A binder for this site on adenylate cyclase from Bacillaceae faces a mixed chemical problem. The target's strands carry acidic and basic side chains close together, one strand offers exposed backbone for hydrogen bonding, and a nearby helix presents partly nonpolar surface. Polar groups that lose their water on binding need new partners in return.

Target sequence: MSQEIEIEFKNLVEENEYHKLMNAFNLKQEDLFSQTNHYFETNDHALKSHKAALRIRKKNDTWTLTLKEPHPEGLLETHDTLTEEEARAWMNNTPTDAPHVMKRLNALQVPVSSLRYLGALTTERIEVPYNETTVVLDKSLYNGQSDYELELEASEKQHGSDVFHSLLSQYDIPKRETPNKIQRFYNSLSETE

Starting binder, an 87-residue miniprotein: QTKVINLADALKAMPGAAQDDDPYADEDLSPEERLKARIRRFLRWLRRQLGDDPNFPDDDDIDWMVDLMDPADLDFWRRLFREAAAQ

Predicted structure:
């Protein structure tokens, strides 16, 4: 099995453009998969200052609290499995015991009591093969709003570029700056203050 | 549970790791932006090798982490790529 390199093209799309693409590829709601991430931070951005991130993710009925941080030899990931009740307590700013994550937070001198739930970022994603690429349609829901994204993943740059720009032209989608999804989530928080 | 992922070992296993230049480089990007794109491609490849481990950064996490990298982070990655190419 070959190990393929992925080259990615991305473009924010409007809601009507998203639905045109869904219809064009004959994609339905049951073809979506969904993932929700719940993010935490301190008011003074202490995790960001350590280049760390803290989130809860639900996958397959399992709730996982994860702290990501840099390591001299790579990437350090620390996690604790939570029950649903424990996860919801964290999201109500009443954190429950999480011994591995709390040990690392203490080492970073980030008090658990300083953490606040920021909100959820839900991604509804469909992937479809297209002209020897993979087309990805994302609907993202966060902070009471939504946006939509067309992505294309290819193994060869010129072919991927040709297919991607052909899709944009065919469906009258203008090229748009596409900040990463988590950045869009964080930007939305400052707009609601 | 705590897990350290050794990036140097993983990079040596990546196809094209022995190349001095990035064969996928976008010449329209600045040198810093080209390096960030190379880091993103490597981390996305690594995620797939790990079988979509739910505790490894997904593509959105990777984009976020790379966008936050400062000059010292980028110097670390330049050295990492250079060392892999020297093997």
């Amino acid at each position: 099995m070959s190990q393929e390199i992925e080259i990615e093209f991305k473009n924010l799309v409007e809601e009507n453009e998203y639905h045109k693409l869904m219809n064009a590829f004959n994609l339905k709601q049951e073809d979506l998969f969904s993932q929700t991430n719940h993010y935490f931070e301190t008011n003074d951005h202490a995790l960001k200052s350590h280049k760390a991130a803290l989130r809860i993710r639900k996958k397959n009925d399992t709730w996982t609290l994860t702290l990501k941080e840099p390591h001299p030899e790579g990437l350090l990931e620390t996690h604790d499995t939570l029950t649903e009740e424990e996860a919801r307590a964290w999201m109500n700013n009443t954190p429950t015991d999480a011994p591995h994550v709390m040990k690392r937070l203490n080492a970073l001198q980030v008090p658990v009591s300083s953490l606040r739930y920021l909100g959820a970022l839900t991604t509804e994603r469909i992937e479809v093969p297209y002209n020897e690429t993979t087309v990805v349609l994302d609907k993202s829901l966060y902070n009471g709003q939504s946006d939509y994204e067309l992505e294309l993943e290819a193994s060869e740059k010129q072919h991927g570029s040709d297919v991607f720009h052909s899709l944009l032209s065919q469906y009258d989608i203008p090229k748009r700056e596409t900040p990463n999804k988590i950045q869009r989530f964080y930007n939305s928080l400052s707009e609601t203050e | 549970q705590t897990k350290v992922i050794n990036l140097a070992d993983a990079l040596k296993a990546m196809p094209g790791a022995a190349q001095d230049d990035d064969p996928y480089a976008d010449e329209d990007l600045s040198p810093e932006e080209r390096l960030k794109a190379r880091i993103r491609r490597f981390l996305r490849w690594l995620r797939r090798q790990l079988g979509d481990d739910p505790n490894f950064p997904d593509d959105d996490d990777i984009d976020w982490m790379v966008d936050l990298m400062d000059p010292a982070d980028l110097d670390f990655w330049r050295r990492l790529f250079r060392e892999a190419a020297a093997q």

All structures and outcomes here are computed predictions, not laboratory measurements.

At the start, the binder's first strand pairs with the target's backbone from Glu73 to His79. Its second helix offers arginines to target Glu6 and Glu8, while the following loop and third helix bring acidic side chains to target Arg55, Arg57 and Lys181. Each trial makes one or more swaps in the working design, the best binder so far, and is compared with it.

## Trial 1: positions 7 and 58

Does swapping Leu7 to His and Asp58 to Asn improve binding? No, predicted binding is worse. In the binder's first helix, Leu7 rests against target Gly74 and shares a backbone hydrogen bond with Glu73. Loop residue Asp58 hydrogen bonds to target Gln35 and forms a salt bridge with Arg57. The variant cannot be placed reliably, so its contacts are unknown. Lost nonpolar packing or lost charge could be responsible, and neither swap is kept.

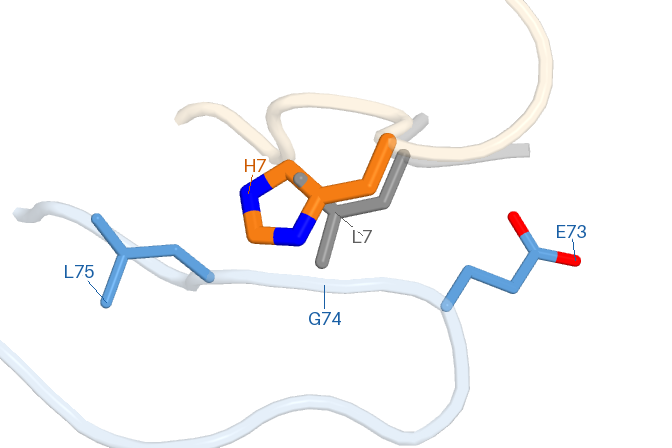
Leu7 to His, with the old side chain gray, the new one orange, and target Glu73, Gly74 and Leu75 blue. The close-ups each come from a single predicted structure, whose polar contacts are dashed; the discussion ignores those that don't recur across predictions.

## Trial 2: position 5

How would you describe the impact of Ile5 to Leu? Most likely negligible, according to the prediction. The binder's Ile5 pairs its strand backbone with target Leu75, whereas leucine only grazes that stretch. Elsewhere, binder Thr2 gains a hydrogen bond to target Thr78 while other polar contacts lapse. Isoleucine stays.

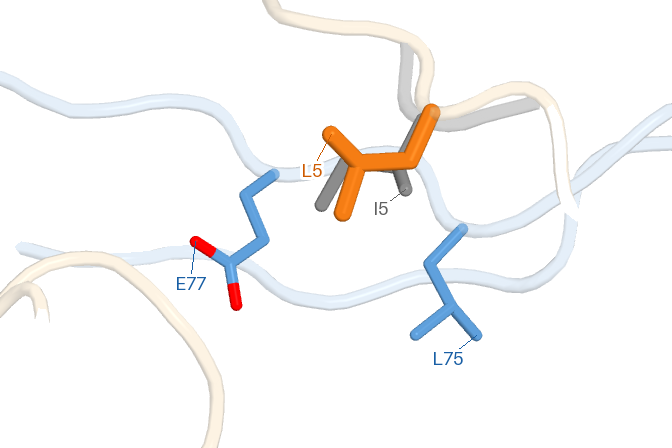
Binder Ile5 to Leu, beside target Leu75 and Glu77.

## Trial 3: positions 7 and 64

Do Leu7 to Phe and Trp64 to Tyr strengthen binding? Yes, predicted binding is far stronger. Phe7 keeps the backbone bond to target Glu73 and extends its packing from Gly74 to Leu75. In the third helix, Tyr64 retains tryptophan's contacts with target Ile182, Gln183 and Tyr186 and adds Asn180. The binder's strand also gains contacts through Ile5 and Asn6. Either ring may fit better, but this trial cannot divide the credit. Both swaps enter the working design.

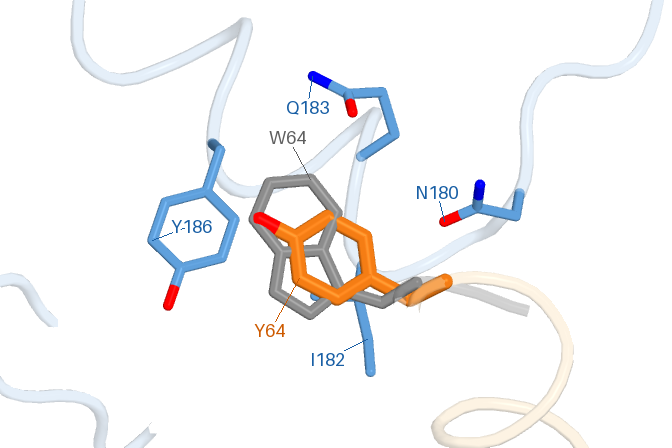
Trp64 to Tyr, with target Asn180, Ile182, Gln183 and Tyr186.

## Trial 4: position 6

Is there any binding penalty from Asn6 to Ser? None is predicted, and no bonus either. Asn6, in the binder's strand, hydrogen bonds to target Glu73, which the shorter serine scarcely reaches. That bond seems to contribute little, perhaps because water can replace it. The working design is unchanged.

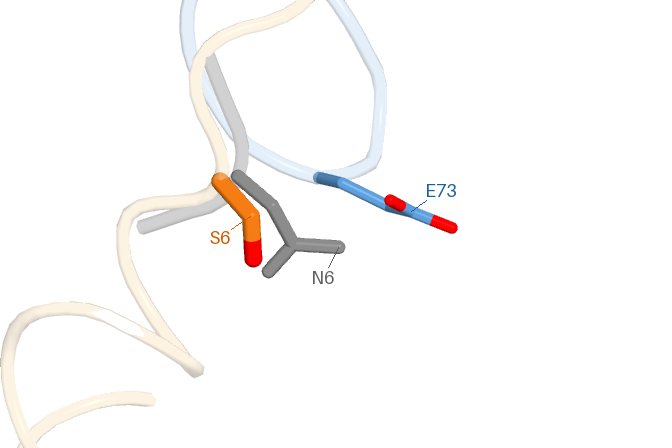
Asn6 to Ser, next to target Glu73.

## Trial 5: positions 3 and 59

Does swapping Lys3 to Ala and Asp59 to Ile improve binding? No, it makes computed binding worse. Ala3 preserves the strand's backbone bond to target Glu77 but removes a positive charge near that acid. In the third helix, Ile59 relieves Asp59's closeness to like-charged target Glu153, yet only brushes Arg125, Glu151 and Glu153, poor company for a hydrocarbon. Either swap could be costly, and both are dropped.

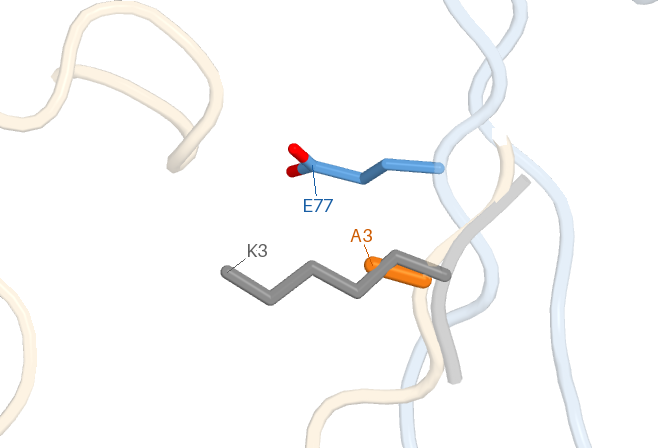
Lys3 to Ala, beside target Glu77.

## Trial 6: positions 56 and 61

What is the impact of Phe56 to Ile together with Asp61 to Gly? Strongly negative, by prediction. The loop backbone at Phe56 hydrogen bonds to target Glu77, and Asp61 in the third helix forms salt bridges with target Arg55 and Lys68. No dependable bound arrangement emerges for the variant. Glycine removes the charge and may loosen the helix, though losing the ring could also matter. Neither swap is kept.

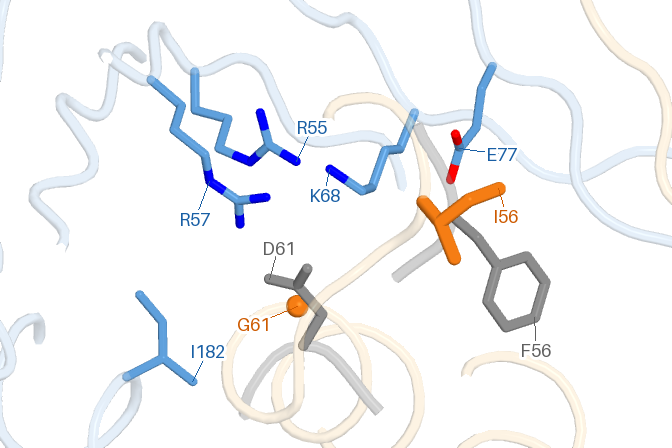
Asp61 to Gly and Phe56 to Ile, with target Arg55, Arg57, Lys68, Glu77 and Ile182.

## Trial 7: position 76

Does Phe76 to Trp strengthen binding? Yes, modelled binding is stronger. From the binder's fourth helix, Phe76 only skims target Pro72 and Gly74. Tryptophan packs against target Glu73 and hydrogen bonds to the backbone of Pro72. Its larger ring and its NH donor, which phenylalanine lacks, plausibly help it engage this loop. Trp76 joins the working design.

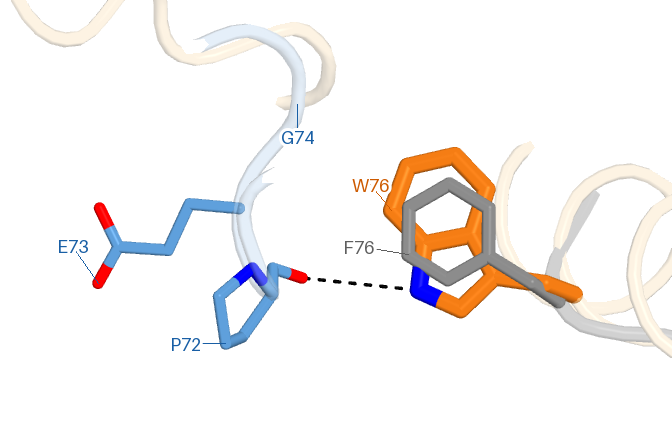
Phe76 to Trp, beside target Pro72, Glu73 and Gly74.

## Trial 8: position 7

Any binding penalty from returning Phe7 to Leu? Yes, a large predicted penalty. Leucine keeps the backbone bond to target Glu73 and still touches Gly74 and Leu75, so its own contacts do not explain the drop. Farther away, binder Asn55 loses its bond to target Thr66, and binder Phe56 leaves target Leu75. The ring may support neighboring packing. This single swap shows that Phe7 matters in its own right, and it stays.

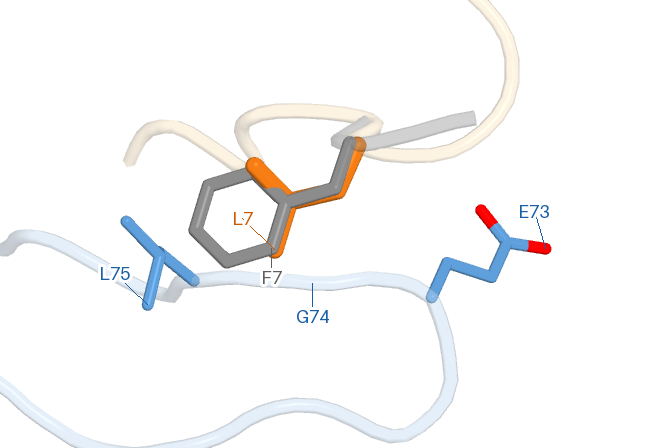
Phe7 to Leu, with target Glu73, Gly74 and Leu75.

## Trial 9: position 7

Does Phe7 to Asn improve binding? No, predicted binding is far worse. Asparagine has only glancing contact with target Glu73, Gly74 and Leu75, giving up both the packing and the backbone bond. Binder Gln1, Ile5 and Asn6 lose contacts too. A small polar side chain apparently cannot seat this segment as the ring does, so Phe7 remains.

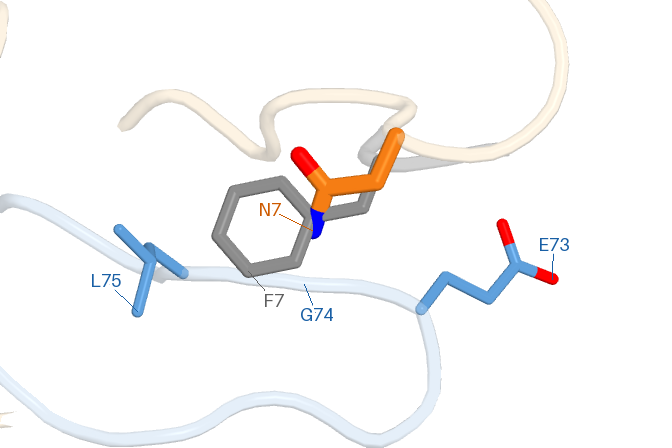
Phe7 to Asn, near target Glu73, Gly74 and Leu75.

## Trial 10: position 61

How would you describe the impact of Asp61 to Thr? Most likely negative, as computed. The salt bridges to target Arg55 and Lys68 disappear, and threonine makes only faint contact with Tyr39 and Ile182. A neutral hydroxyl is probably a poor substitute for a carboxylate among these basic side chains. The swap is set aside.

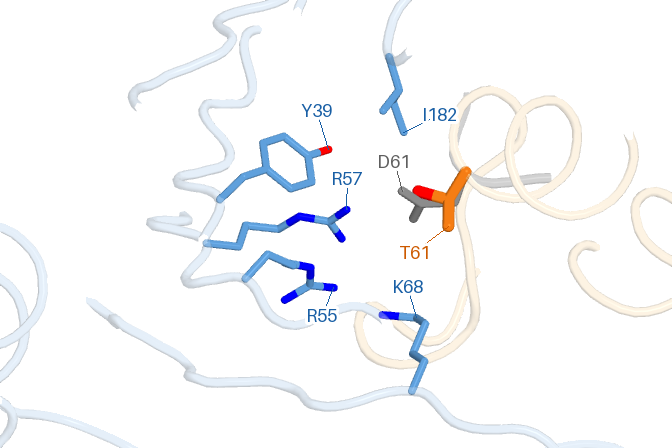
Asp61 to Thr, with target Tyr39, Arg55, Arg57, Lys68 and Ile182.

## Trial 11: positions 7 and 44

Do Phe7 to Ser and Arg44 to Glu strengthen binding? No, modelled binding gets much weaker. Ser7 holds the backbone bond to target Glu73 but loses the packing against Gly74 and Leu75. In the second helix, Arg44 forms a salt bridge with target Glu8, albeit near the positive Lys10, whereas Glu44 sets acid against acid. Both changes look unfavorable, their shares are unknown, and neither is carried forward.

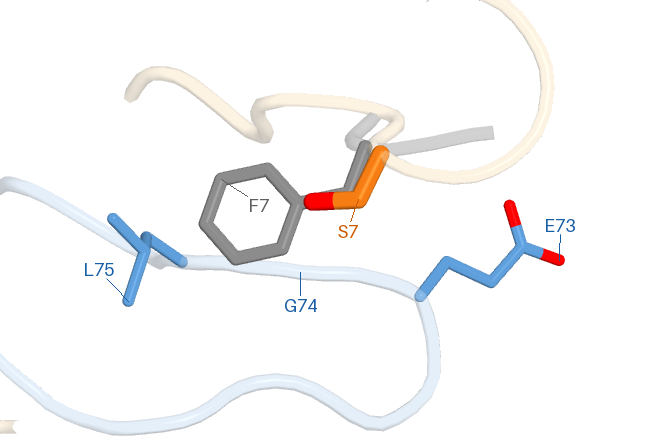
Phe7 to Ser, beside target Glu73, Gly74 and Leu75.

## Trial 12: position 55

Is there a binding penalty from Asn55 to Gln? Yes, a penalty is predicted. From its binder loop, Asn55 hydrogen bonds to target Thr66 and His79. Glutamine still leans on His79 but makes neither bond. The amide is the same, so the extra methylene probably carries it out of position. Asn55 stays.

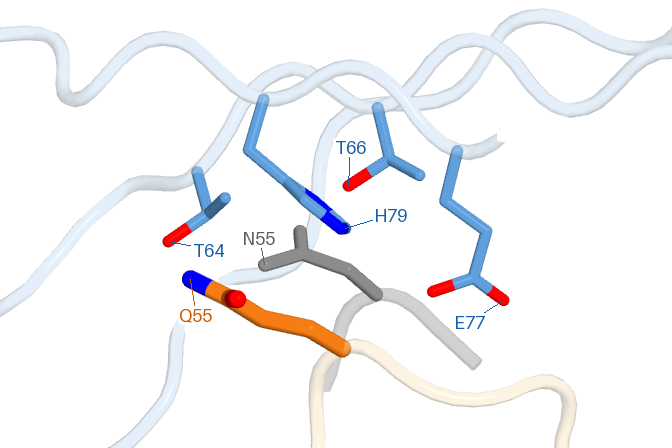
Asn55 to Gln, with target Thr64, Thr66, Glu77 and His79.

## Trial 13: position 58

Does Asp58 to Thr improve binding? No, computed binding worsens. Aspartate's hydrogen bond to target Gln35 and salt bridge with Arg57 give way to marginal contacts. This suggests that the negative charge matters, in keeping with the paired swap to neutral asparagine in trial 1. Asp58 is retained.

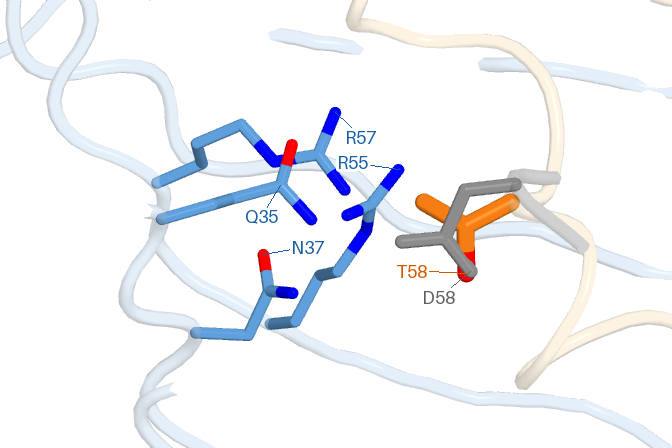
Asp58 to Thr, with target Gln35, Asn37, Arg55 and Arg57.

## Trial 14: position 3

What impact does Lys3 to Leu have on binding? A negative one is expected. The backbone bond to target Glu77 survives, but binder Gln1 loses its packing against target His79, and binder Thr2 its bond to target Thr78. Lysine makes no salt bridge here, though longer-range attraction to Glu77 would fit both this result and the alanine variant of trial 5. Lys3 stays.

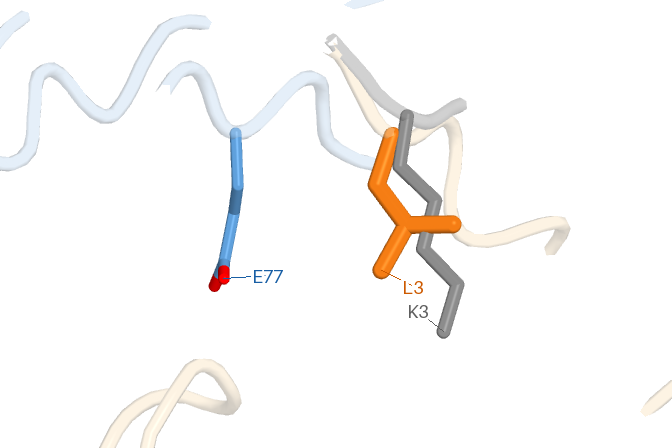
Lys3 to Leu, next to target Glu77.

## Trial 15: position 61

Does Asp61 to Glu strengthen binding? Yes, it strengthens predicted binding. Glutamate keeps the salt bridges to target Arg55 and Lys68, adds a hydrogen bond to Tyr39 and packs against Ile182. Nearby, binder Asp58 gains a bond to target Asn37. Unlike glycine and threonine, glutamate preserves the charge, and its extra length seems to bring more partners within reach. Glu61 enters the working design.

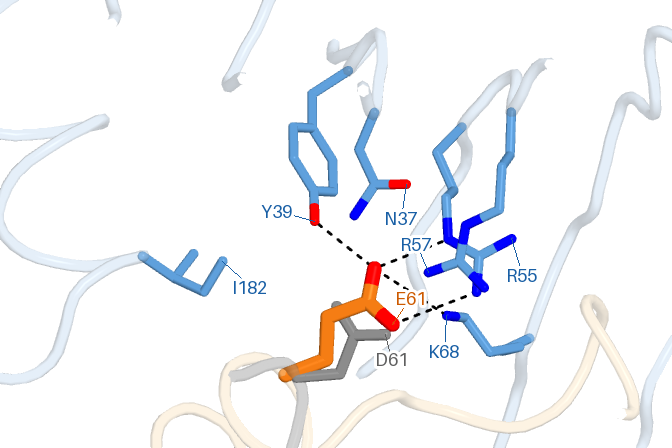
Asp61 to Glu, with target Asn37, Tyr39, Arg55, Arg57, Lys68 and Ile182.

## Trial 16: positions 54 and 56

Any binding penalty from Pro54 to Ala with Phe56 to Ser? Yes, the prediction shows a penalty. Ala54 keeps proline's backbone bond to target Arg57, loses the one to Arg55 and touches Lys59. Ser56 gives up the packing against target Leu75 and Glu77, and a backbone bond shifts from Glu77 to Arg57. Between them, binder Asn55 loses its bonds to target Thr66 and His79. Proline's rigidity, phenylalanine's bulk or both may hold this loop in shape. Neither swap is kept.

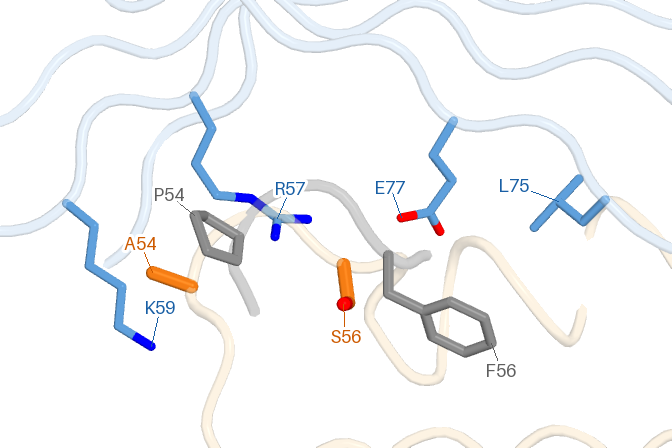
Phe56 to Ser and Pro54 to Ala, with target Arg57, Lys59, Leu75 and Glu77.

## Trial 17: positions 8 and 35

Does swapping Ala8 to Gly and Leu35 to Ile improve binding? No, the predicted effect is roughly neutral. Position 8, in the first helix, hardly meets target Glu73 with either residue, and position 35, in the second, has no lasting target contact before or after. Little changes at the interface, and the working design stands.

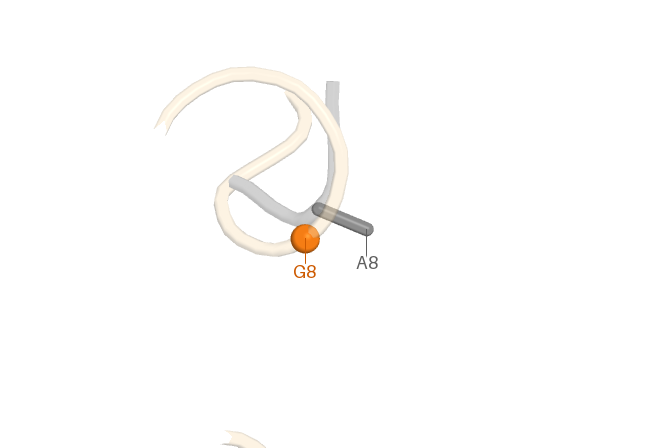
Ala8 to Gly, with no target residue close enough to be drawn.

## What this target wants

The best design overall comes from trial 15 and carries Leu7 to Phe, Asp61 to Glu, Trp64 to Tyr and Phe76 to Trp. It is predicted to bind far better than the start, with a confidently modelled interface.

Final sequence: QTKVINFADALKAMPGAAQDDDPYADEDLSPEERLKARIRRFLRWLRRQLGDDPNFPDDDEIDYMVDLMDPADLDWWRRLFREAAAQ

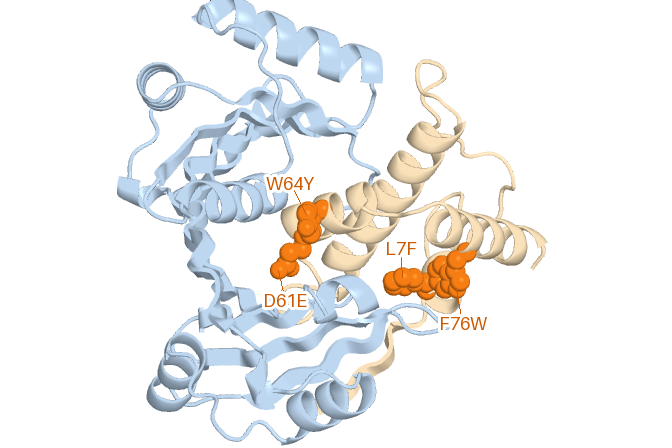
The final complex, with the target pale blue, the binder pale orange and side chains that differ from the start as orange spheres.

The predictions favor a binder strand paired with the target's exposed backbone, supported by aromatic rings around target residues 72 to 75. Phenylalanine is strongly preferred at binder position 7. Tryptophan helps at 76, where the final model shows packing against target Glu73 and Gly74 without the earlier hydrogen bond. Binder Tyr64 covers the target helix around Ile182, although its separate contribution is untested.

Facing target Arg55, Arg57 and Lys68, the predictions favor acids: aspartate at binder position 58 and the longer glutamate at 61. They also favor keeping binder Lys3 and Asn55 and, on the weaker evidence of paired swaps, Arg44, Pro54 and Phe56. Binder positions 5, 6, 8 and 35 tolerate the modest swaps tried. The changes to avoid, by these predictions, are a smaller side chain at 7, neutral replacements at 3, 58 or 61, and a longer amide at 55.